Designing a minibinder against a YdhG-like protein from Arcicella

The target is a YdhG-like domain-containing protein from Arcicella, and the sequence used here may be just one domain of it. The binder is a minibinder of 82 residues.

Target sequence: MAKFLDIDDFIQSKDTSLRPLLLQLRKVIMLAHPTIRERISWSIPFFYCFDHLCYLNVIKKTNVVEVCFAKGFHLSNEAGLLDAKNRKLIKGISFKNLQDYKEKEEGFLETLQEAILFNETNPEIKFYNMVMKKR

Starting binder: ELEGVKEIEVDGGVVTIFVFEDEEDEDDQYVVVIEYDGKVAAFFVDEPDDATATYDKENDLVTVTVDGKTKVFDLDEGKLVQ

Predicted starting complex, target first:
Amino acid sequence: MAKFLDIDDFIQSKDTSLRPLLLQLRKVIMLAHPTIRERISWSIPFFYCFDHLCYLNVIKKTNVVEVCFAKGFHLSNEAGLLDAKNRKLIKGISFKNLQDYKEKEEGFLETLQEAILFNETNPEIKFYNMVMKKR
Amino acid sequence: ELEGVKEIEVDGGVVTIFVFEDEEDEDDQYVVVIEYDGKVAAFFVDEPDDATATYDKENDLVTVTVDGKTKVFDLDEGKLVQ
């Protein structure tokens, strides 16, 4: 399996139909707060802001991109976009294409800002500890 | 710290595999955590290599390999069986 050097490598490796969506999501996430950092690990783009924030997952069978929030169960889900998919740690927001992103954009941005605020104001709630306590 | 995440879709939902750096344990440096429907199993590896996961739908099993170490997670029981 090829190792990606950065998120640009990851995006270029995906189906060309998904690249505009992936670029939009990366751009919006990186602009959401000045301290956000991006990292590639296990060929998955991670975003960090005070603690683990979210990651991008491409669902190959359906060509759907999911933004998976590390602390999704602490978020209000007021917009109704978060889906747990039977997971008990992660909730994500799925996008089929740029048009779907456009339709969900307001709710996605609100969720993203809520997730950042949660990390900033609850520094004692670390993602690692949430996962390890479930063990 | 979180070193990787992998998800695999199964009939009943999603199996999520995390790899964390664990500096507190003398014996191993990384822990692999498999979560499905609130059930959690874990095993240790020396390196956070990319996980591979395959779904055996007929037997409700997910085979996970990290760092050359292979474990089989039973979706019905919610635990490792190999």
């Amino acid at each position: 399996m090829a190792k990606f050097l950065d998120i640009d490598d990851f995006i270029q490796s995906k189906d060309t139909s998904l690249r505009p969506l992936l670029l939009q999501l990366r751009k919006v996430i990186m602009l959401a707060h000045p301290t956000i950092r991006e990292r590639i690990s296990w060929s998955i783009p991670f975003f960090y802001c005070f603690d683990h924030l979210c990651y991008l997952n491409v669902i190959k069978k359906t060509n759907v991109v999911e933004v998976c929030f590390a602390k999704g169960f602490h978020l209000s889900n007021e917009a109704g976009l978060l889906d747990a998919k039977n997971r008990k740690l992660i909730k994500g927001i799925s996008f089929k294409n740029l048009q779907d992103y456009k339709e969900k954009e307001e709710g996605f941005l609100e969720t993203l800002q809520e997730a950042i605020l949660f990390n900033e104001t609850n520094p004692e709630i670390k993602f690692y500890n949430m996962v390890m306590k479930k063990r | 710290e979180l070193e990787g995440v992998k998800e695999i879709e199964v009939d009943g939902g999603v199996v999520t595999i995390f790899v964390f750096e664990d500096e507190e344990d003398e014996d191993d440096q990384y822990v692999v955590v498999i979560e499905y429907d609130g059930k959690v199993a874990a095993f240790f590896v020396d390196e956070p290599d990319d996980a591979t996961a395959t779904y055996d739908k007929e037997n409700d099993l997910v085979t996970v390999t990290v760092d050359g170490k292979t474990k089989v997670f039973d979706l019905d029981e919610g635990k490792l069986v190999q």

The site has an aromatic face that includes the target's Trp42, Phe46 and Tyr55, a largely basic loop running from Lys85 to Ile90, and a helix bearing Phe127, Tyr128, Val131, Met132 and Lys134, with Arg135 just beyond. The binder meets these with its first four strands and several loops.

Every structure and every change in binding described here comes from calculation, and none from experiment. Each candidate carries one mutation in the binder and is compared with the baseline, meaning the best design so far, which is initially the starting binder.

The first candidate has phenylalanine in place of Ala51, and predicted binding is essentially unchanged. This loop alanine already rests against the target's Trp42. The ring keeps that contact and reaches Met1 as well, but the binder's Asp50 leaves Trp42 and its Val40 leaves Arg135. The gains and losses may simply cancel, and the alanine stays.

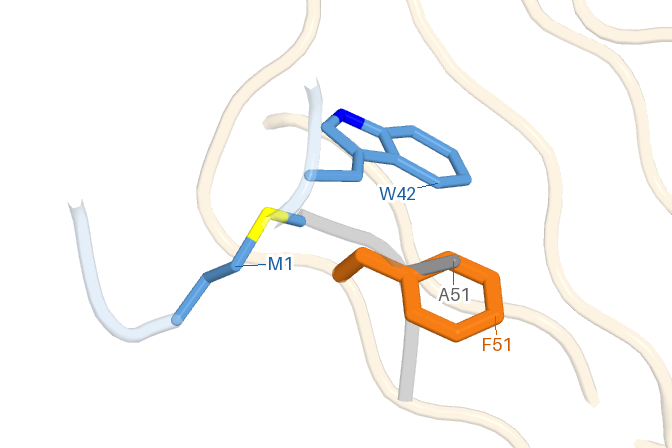
Phenylalanine in place of Ala51 near Met1 and Trp42, with the old side chain gray, the new one orange and the target's residues blue. Only one of the repeated predictions is pictured each time, with dashes for its possible hydrogen bonds; a bond that most other predictions lack is treated as absent in the text.

With tyrosine in place of Val33, in the third strand, the calculation shows no real preference. Valine lies against Val131 of the target helix. Tyrosine does the same and adds a hydrogen bond to the Val131 backbone, while the binder's Glu1 gains a salt bridge to Arg39. Polar contacts must pay for the water they displace, which may be why these bring no net benefit. The mutation is not kept.

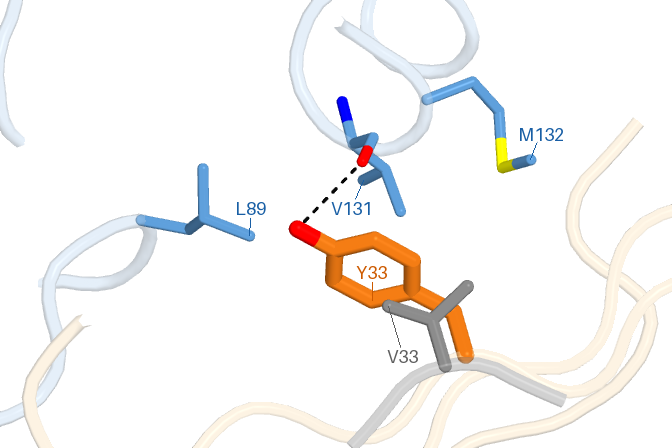
Tyrosine in place of Val33, with the target's Leu89, Val131 and Met132.

Serine in place of Asp50 also leaves predicted binding about where it was. The loop aspartate leans on the target's Trp42, whereas serine only grazes Trp42 and Met1. The binder's Pro48 loses its backbone hydrogen bond to Trp42, and Glu1 again pairs with Arg39. Neither the charge nor the reach of the aspartate seems to count for much, and the baseline stands.

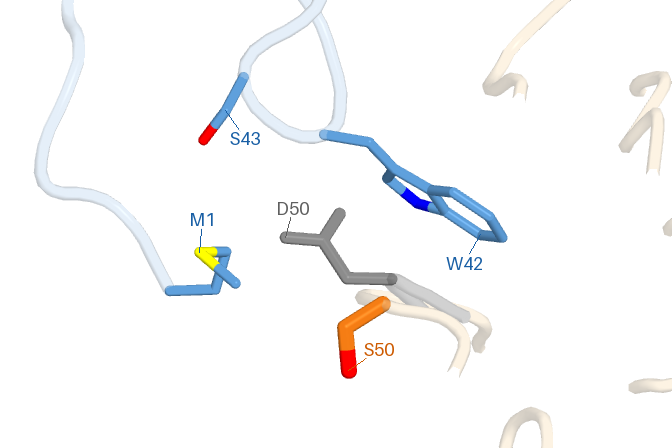
Serine in place of Asp50, with the target's Met1, Trp42 and Ser43.

Next comes arginine in place of Glu21, which the calculation treats as neutral. The glutamate, in the second strand, only brushes the target's Tyr128, and the arginine finds no lasting partner. Reversing a charge at the fringe of the interface apparently matters little, and the glutamate is retained.

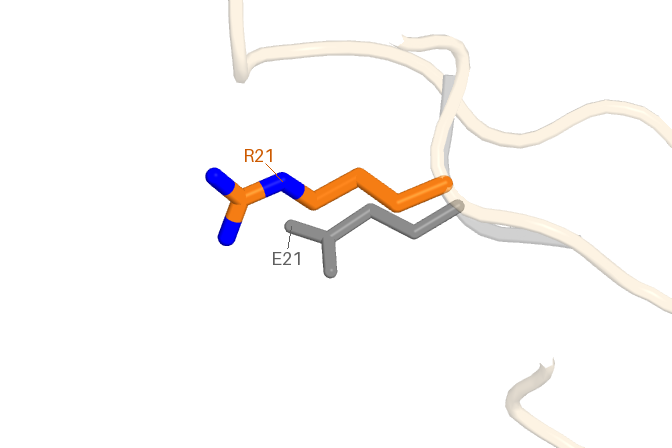
Arginine in place of Glu21, with no target residue close enough to be drawn.

Tyrosine in place of Val40 makes a far better predicted binder. From the fourth strand, valine contacts the target's Lys134 and Arg135. Tyrosine keeps both and extends to Leu89, so that one side chain spans the gap between the end of the helix and the basic loop. A broad ring is well suited to lying against a leucine and the aliphatic stems of basic residues, and that added coverage probably explains the gain. This candidate becomes the baseline.

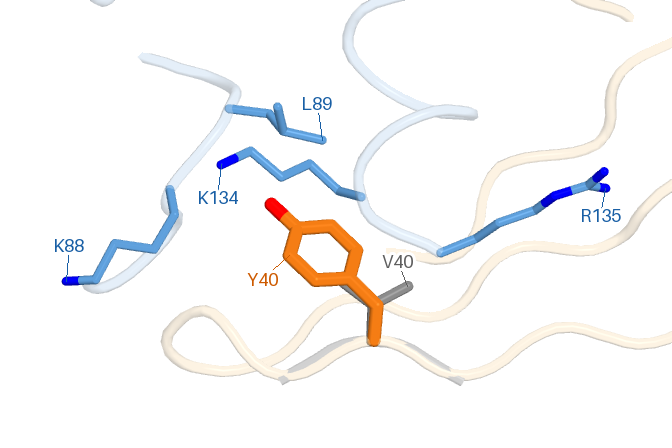
Tyrosine in place of Val40, with the target's Lys88, Leu89, Lys134 and Arg135.

Lysine in place of Ala53 is favored by the calculation. Neither side chain, in the fifth strand, makes a persistent contact with the target, and the differences all lie near the binder's N-terminus. Lys6 gains a hydrogen bond to the backbone of the target's Trp42, Glu7 settles against Tyr55, and Val5 meets Ile44, while Leu2 and Val5 leave Phe46. The effect looks indirect, and the contacts do not reveal how the lysine brings it about. Lys53 joins Tyr40 in the baseline.

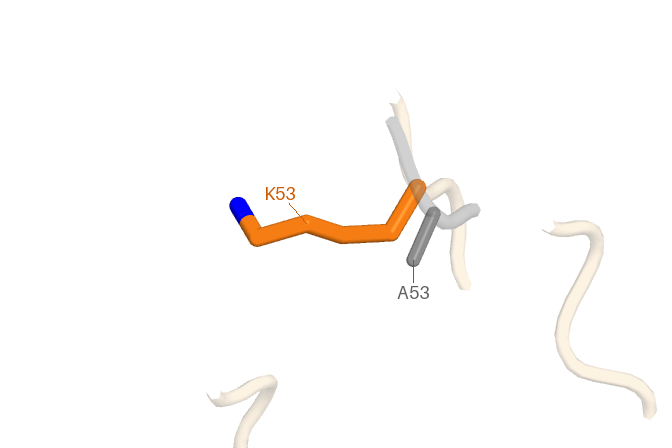
Lysine in place of Ala53, with no target residue near enough to be drawn.

Glutamine in place of Gly13 gives a poorer predicted binder. The glycine sits in the turn before the second strand, in light contact with the target's Lys85 and Asn86. Glutamine rests more fully on Asn86, but the backbone bonding around it changes: the binder's Gly12 loses its hydrogen bond to Asn86, and Val14 trades its bond with Lys85 for one to Asn86. Val5 also moves from Ile44 back to Phe46. The side chain seems to disturb the fit of the turn, and it is not adopted.

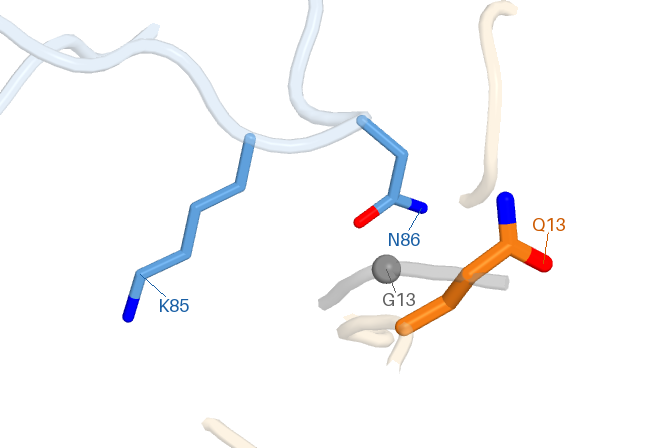
Glutamine in place of Gly13, with the target's Lys85 and Asn86.

Serine in place of Gly13 is likewise disfavored by the calculation. It hardly reaches the target's Asn86, yet Gly12 again loses its backbone hydrogen bond to that residue while Val14 acquires one. Glu7 also loses its packing against Tyr55. Since a small side chain and a longer one cause similar shifts, the likely explanation is that the turn relies on backbone angles most easily adopted by glycine. Gly13 remains.

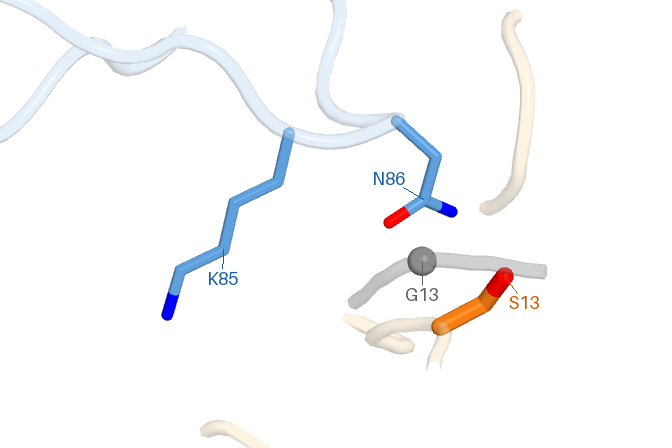
Serine in place of Gly13, with the target's Lys85 and Asn86.

Glycine in place of Lys6, in the first strand, makes no appreciable difference to predicted binding. Lysine lies along the target's Trp42 and hydrogen bonds to its backbone, and glycine gives up nearly all of that. Elsewhere the binder's Phe18 shifts from Leu89 to Val131 and Lys53 reaches Met1, while Leu2 leaves Phe127 and Val5 leaves Ile44. The lysine may contribute little on balance, perhaps because its contacts come at the cost of restraining a flexible, charged chain. The baseline is unchanged.

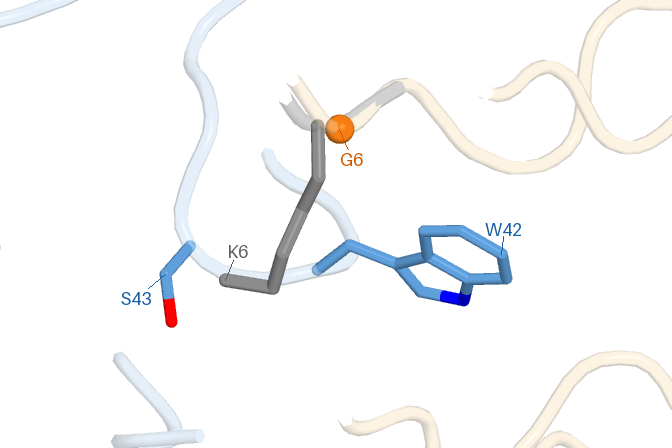
Glycine in place of Lys6, with the target's Trp42 and Ser43.

The candidate with glutamine in place of Glu7 comes out level with the baseline in the calculation. This first-strand glutamate hydrogen bonds to the target's Tyr55 and Asn57 and forms a salt bridge with Arg87, but sits close to the like charge of Glu66. Glutamine hydrogen bonds to Tyr55, Glu66 and Arg87 and lies against Tyr55 and Asn57, and the binder's Glu9 gains a contact with Ile59. Removing the charge plausibly sacrifices about as much attraction as repulsion. Glu7 is kept.

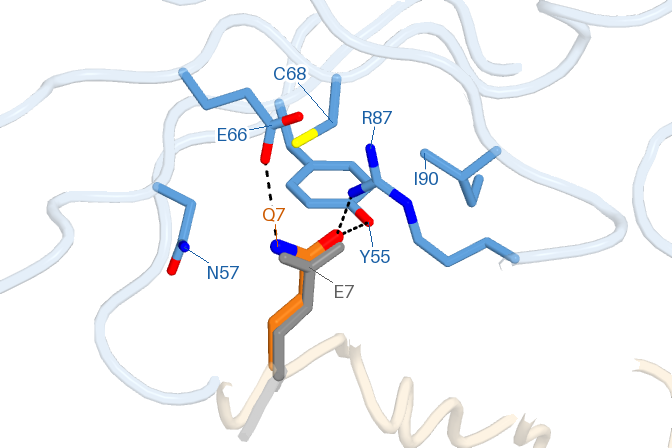
Glutamine in place of Glu7, with target residues including Tyr55, Asn57, Glu66 and Arg87.

The calculation disfavors valine in place of Lys6. Valine still touches the target's Trp42 but cannot hydrogen bond to its backbone through the side chain. The binder's Pro48 loses its own backbone bond to Trp42, and Val5 leaves Ile44. Glycine gave up the lysine's hydrogen bond without penalty, so that loss alone is not the explanation; a branched side chain may also fit awkwardly beside the tryptophan. The mutation is dropped.

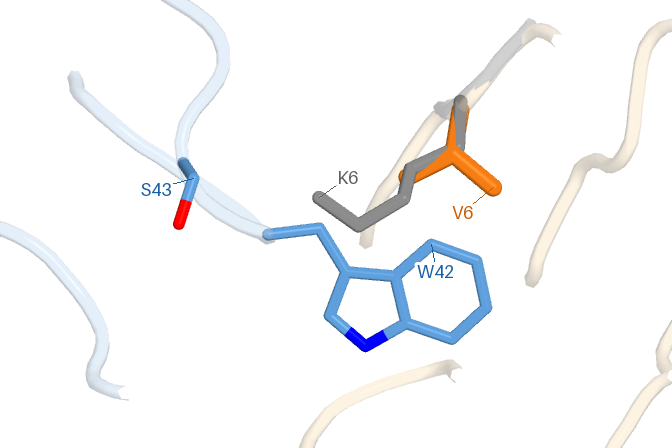
Valine in place of Lys6, with the target's Trp42 and Ser43.

Glutamine in place of Lys6 yields a better predicted binder. Like lysine, it lies against the target's Trp42 and hydrogen bonds to its backbone, but it does so with a shorter, neutral side chain that should be easier to bury. The neighboring residues also resettle: the binder's Leu2 leaves His52 and Phe127 for Trp42, and Val5 gains Phe46 and Phe127. The benefit could come from the amide, from this repacking, or from both. The baseline now carries Gln6, Tyr40 and Lys53.

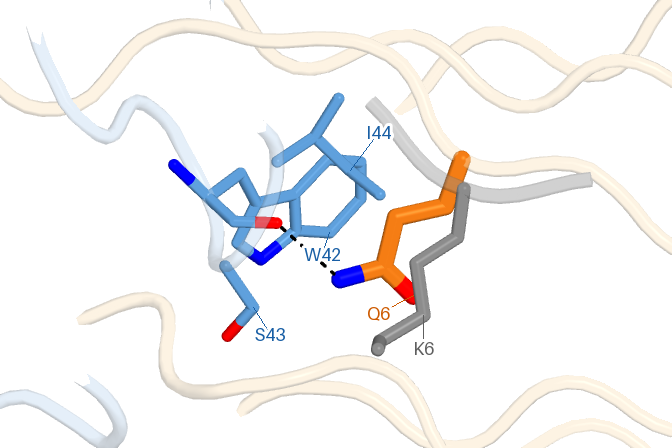
Glutamine in place of Lys6, with the target's Trp42, Ser43 and Ile44.

Serine in place of Tyr40 is strongly disfavored by the calculation. In this baseline the ring lies against the target's Leu89 and Lys134, and serine exchanges that surface for a hydrogen bond to the Lys134 backbone. The binder's Ala42 picks up Arg135, but Glu35 loses its contact with Arg87 and Asp50 its salt bridge to Lys3. Taken with the earlier valine, this suggests that the position needs bulk and that a hydroxyl alone is no substitute. The tyrosine stays.

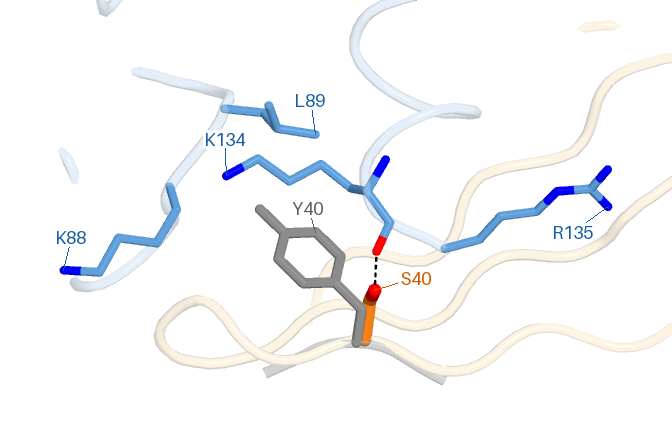
Serine in place of Tyr40, with the target's Lys88, Leu89, Lys134 and Arg135.

With arginine in place of Glu24, predicted binding scarcely moves. The loop glutamate has no regular partner on the target, and the arginine comes near the like charge of Arg135. Any repulsion is apparently weak, as might be expected for mobile side chains at the edge of the site. The mutation is not carried forward.

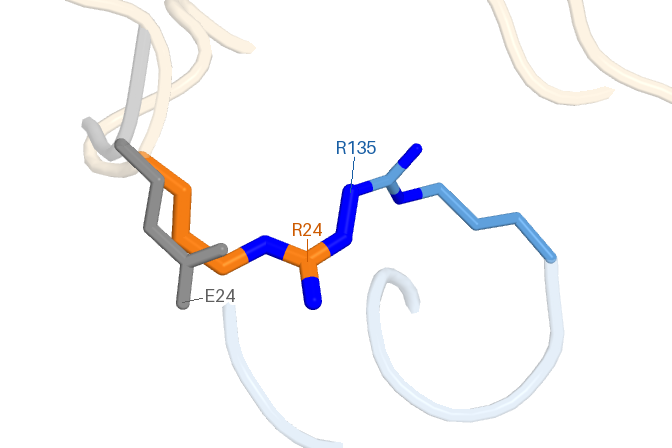
Arginine in place of Glu24, with the target's Arg135.

Alanine in place of Asp50 is neither favored nor disfavored by the calculation. By now the aspartate forms a salt bridge with the target's Lys3 and a hydrogen bond with Ser43, and alanine replaces these with a contact to Met1. The result agrees with the serine tried here earlier and suggests that these polar links are dispensable. The baseline keeps its aspartate.

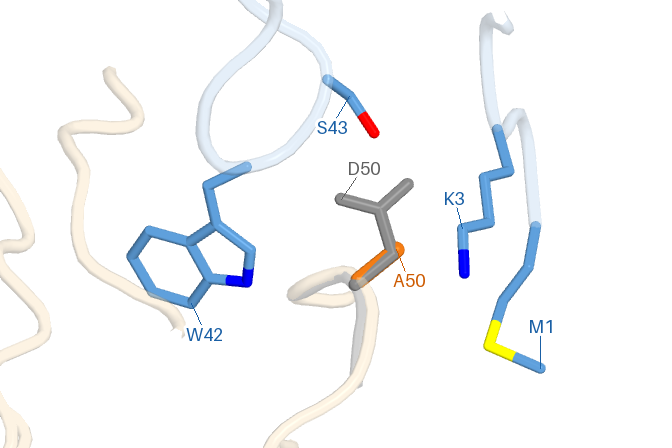
Alanine in place of Asp50, with the target's Met1, Lys3, Trp42 and Ser43.

Aspartate in place of Glu35 produces a much poorer predicted binder. From the third strand, glutamate stretches along the target's Arg87 and Lys88 and hydrogen bonds to the Lys88 backbone. Aspartate, shorter by a methylene, loses these contacts and only skims Leu89 and Arg135. Farther off, the binder's Leu2 returns from Trp42 to His52 and Phe127, Val5 leaves Phe127, and Glu9 leaves Ile59. Because the charge is the same, the loss most likely reflects reach, and Glu35 is retained.

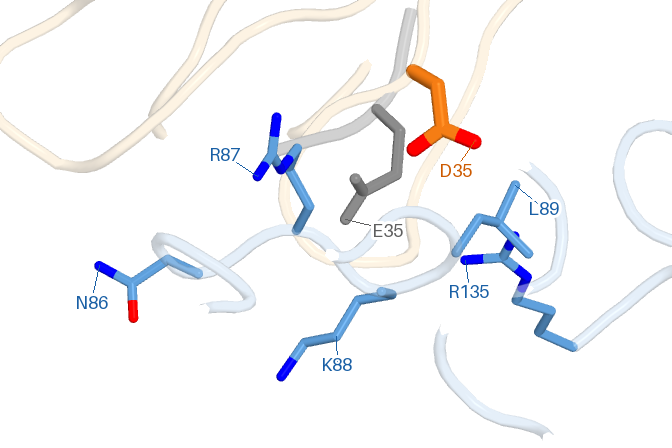
Aspartate in place of Glu35, with target residues including Arg87, Lys88, Leu89 and Arg135.

Methionine in place of Gln6 is disfavored by the calculation. It contacts the target's Trp42 and Met1 but makes no hydrogen bond to the Trp42 backbone, and the binder's Leu2 and Val5 revert to the partners they had alongside lysine. Across this position, both hydrophobic side chains fall below their baselines, glycine matches lysine, and glutamine improves on it. One reading is that a side chain here earns its place only if it also satisfies the nearby backbone, preferably without a charge. Gln6 stays.

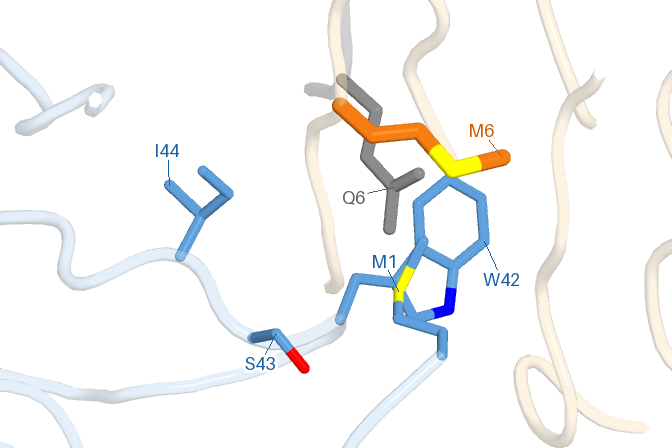
Methionine in place of Gln6, with the target's Met1, Trp42, Ser43 and Ile44.

Phenylalanine in place of Val19 is heavily disfavored by the calculation. Both side chains contact the target's Trp42 from the second strand, so the ring finds no new partner. Meanwhile the binder's Leu2 loses Trp42, Glu9 loses Ile59 and Glu35 loses Arg87, with only a contact between Ala42 and Arg135 in return. Such scattered losses suggest that the ring crowds the tryptophan and shifts the binder as a whole. The valine is kept.

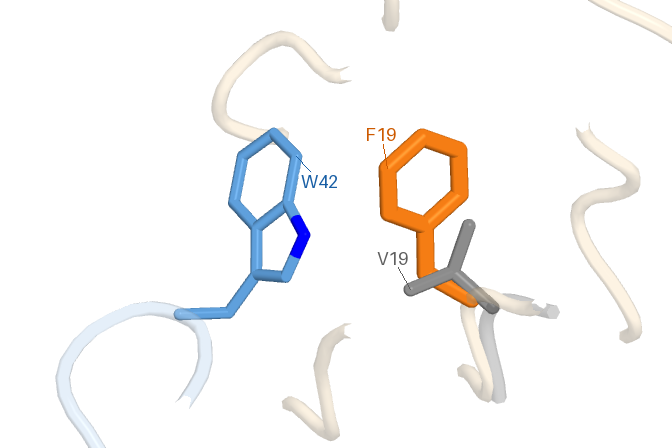
Phenylalanine in place of Val19, with the target's Trp42.

The best design overall is therefore the one with glutamine in place of Lys6, tyrosine in place of Val40 and lysine in place of Ala53. It is a far better predicted binder than the starting design, and its interface is modelled with confidence.

Final binder: ELEGVQEIEVDGGVVTIFVFEDEEDEDDQYVVVIEYDGKYAAFFVDEPDDATKTYDKENDLVTVTVDGKTKVFDLDEGKLVQ

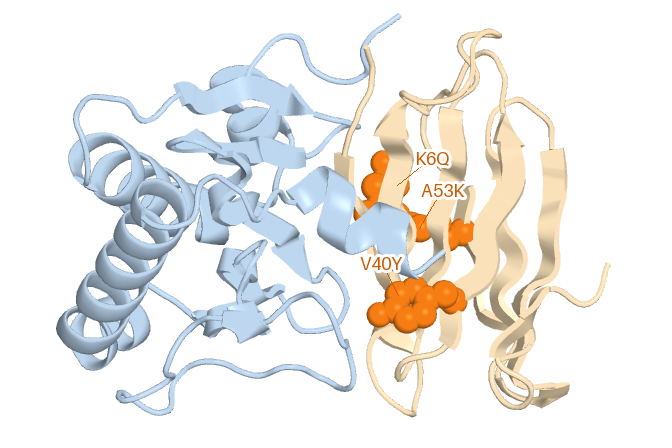
The whole final complex, with the target pale blue, the binder pale orange and the side chains that differ from the start shown as orange spheres.

For this target, the predictions favor a close fit around Trp42, which the binder surrounds with Leu2, Gln6, Ile17, Val19, Ala51 and Val66. Position 19 does better with compact valine than with phenylalanine, and position 6 does best with a neutral amide that can reach the tryptophan's backbone, so valine and methionine are best avoided there. On the helix side, the calculation favors a large aromatic residue at binder position 40, bridging the target's Leu89 and Lys134. The binder's Phe18 and Phe20 cover the adjoining hydrophobic surface around Phe127 and Val131, although neither was varied.

Along the target's basic loop, the predictions favor the full length of glutamate at binder position 35 and glycine in the turn at position 13; shortening the first or adding a side chain to the second weakens predicted binding. Position 7 accepts either glutamate or glutamine in the polar network around Tyr55, and lysine at 53 appears to help indirectly. Extra bulk at 33 or 51 and changes of charge at 21, 24 or 50 bring no computed gain.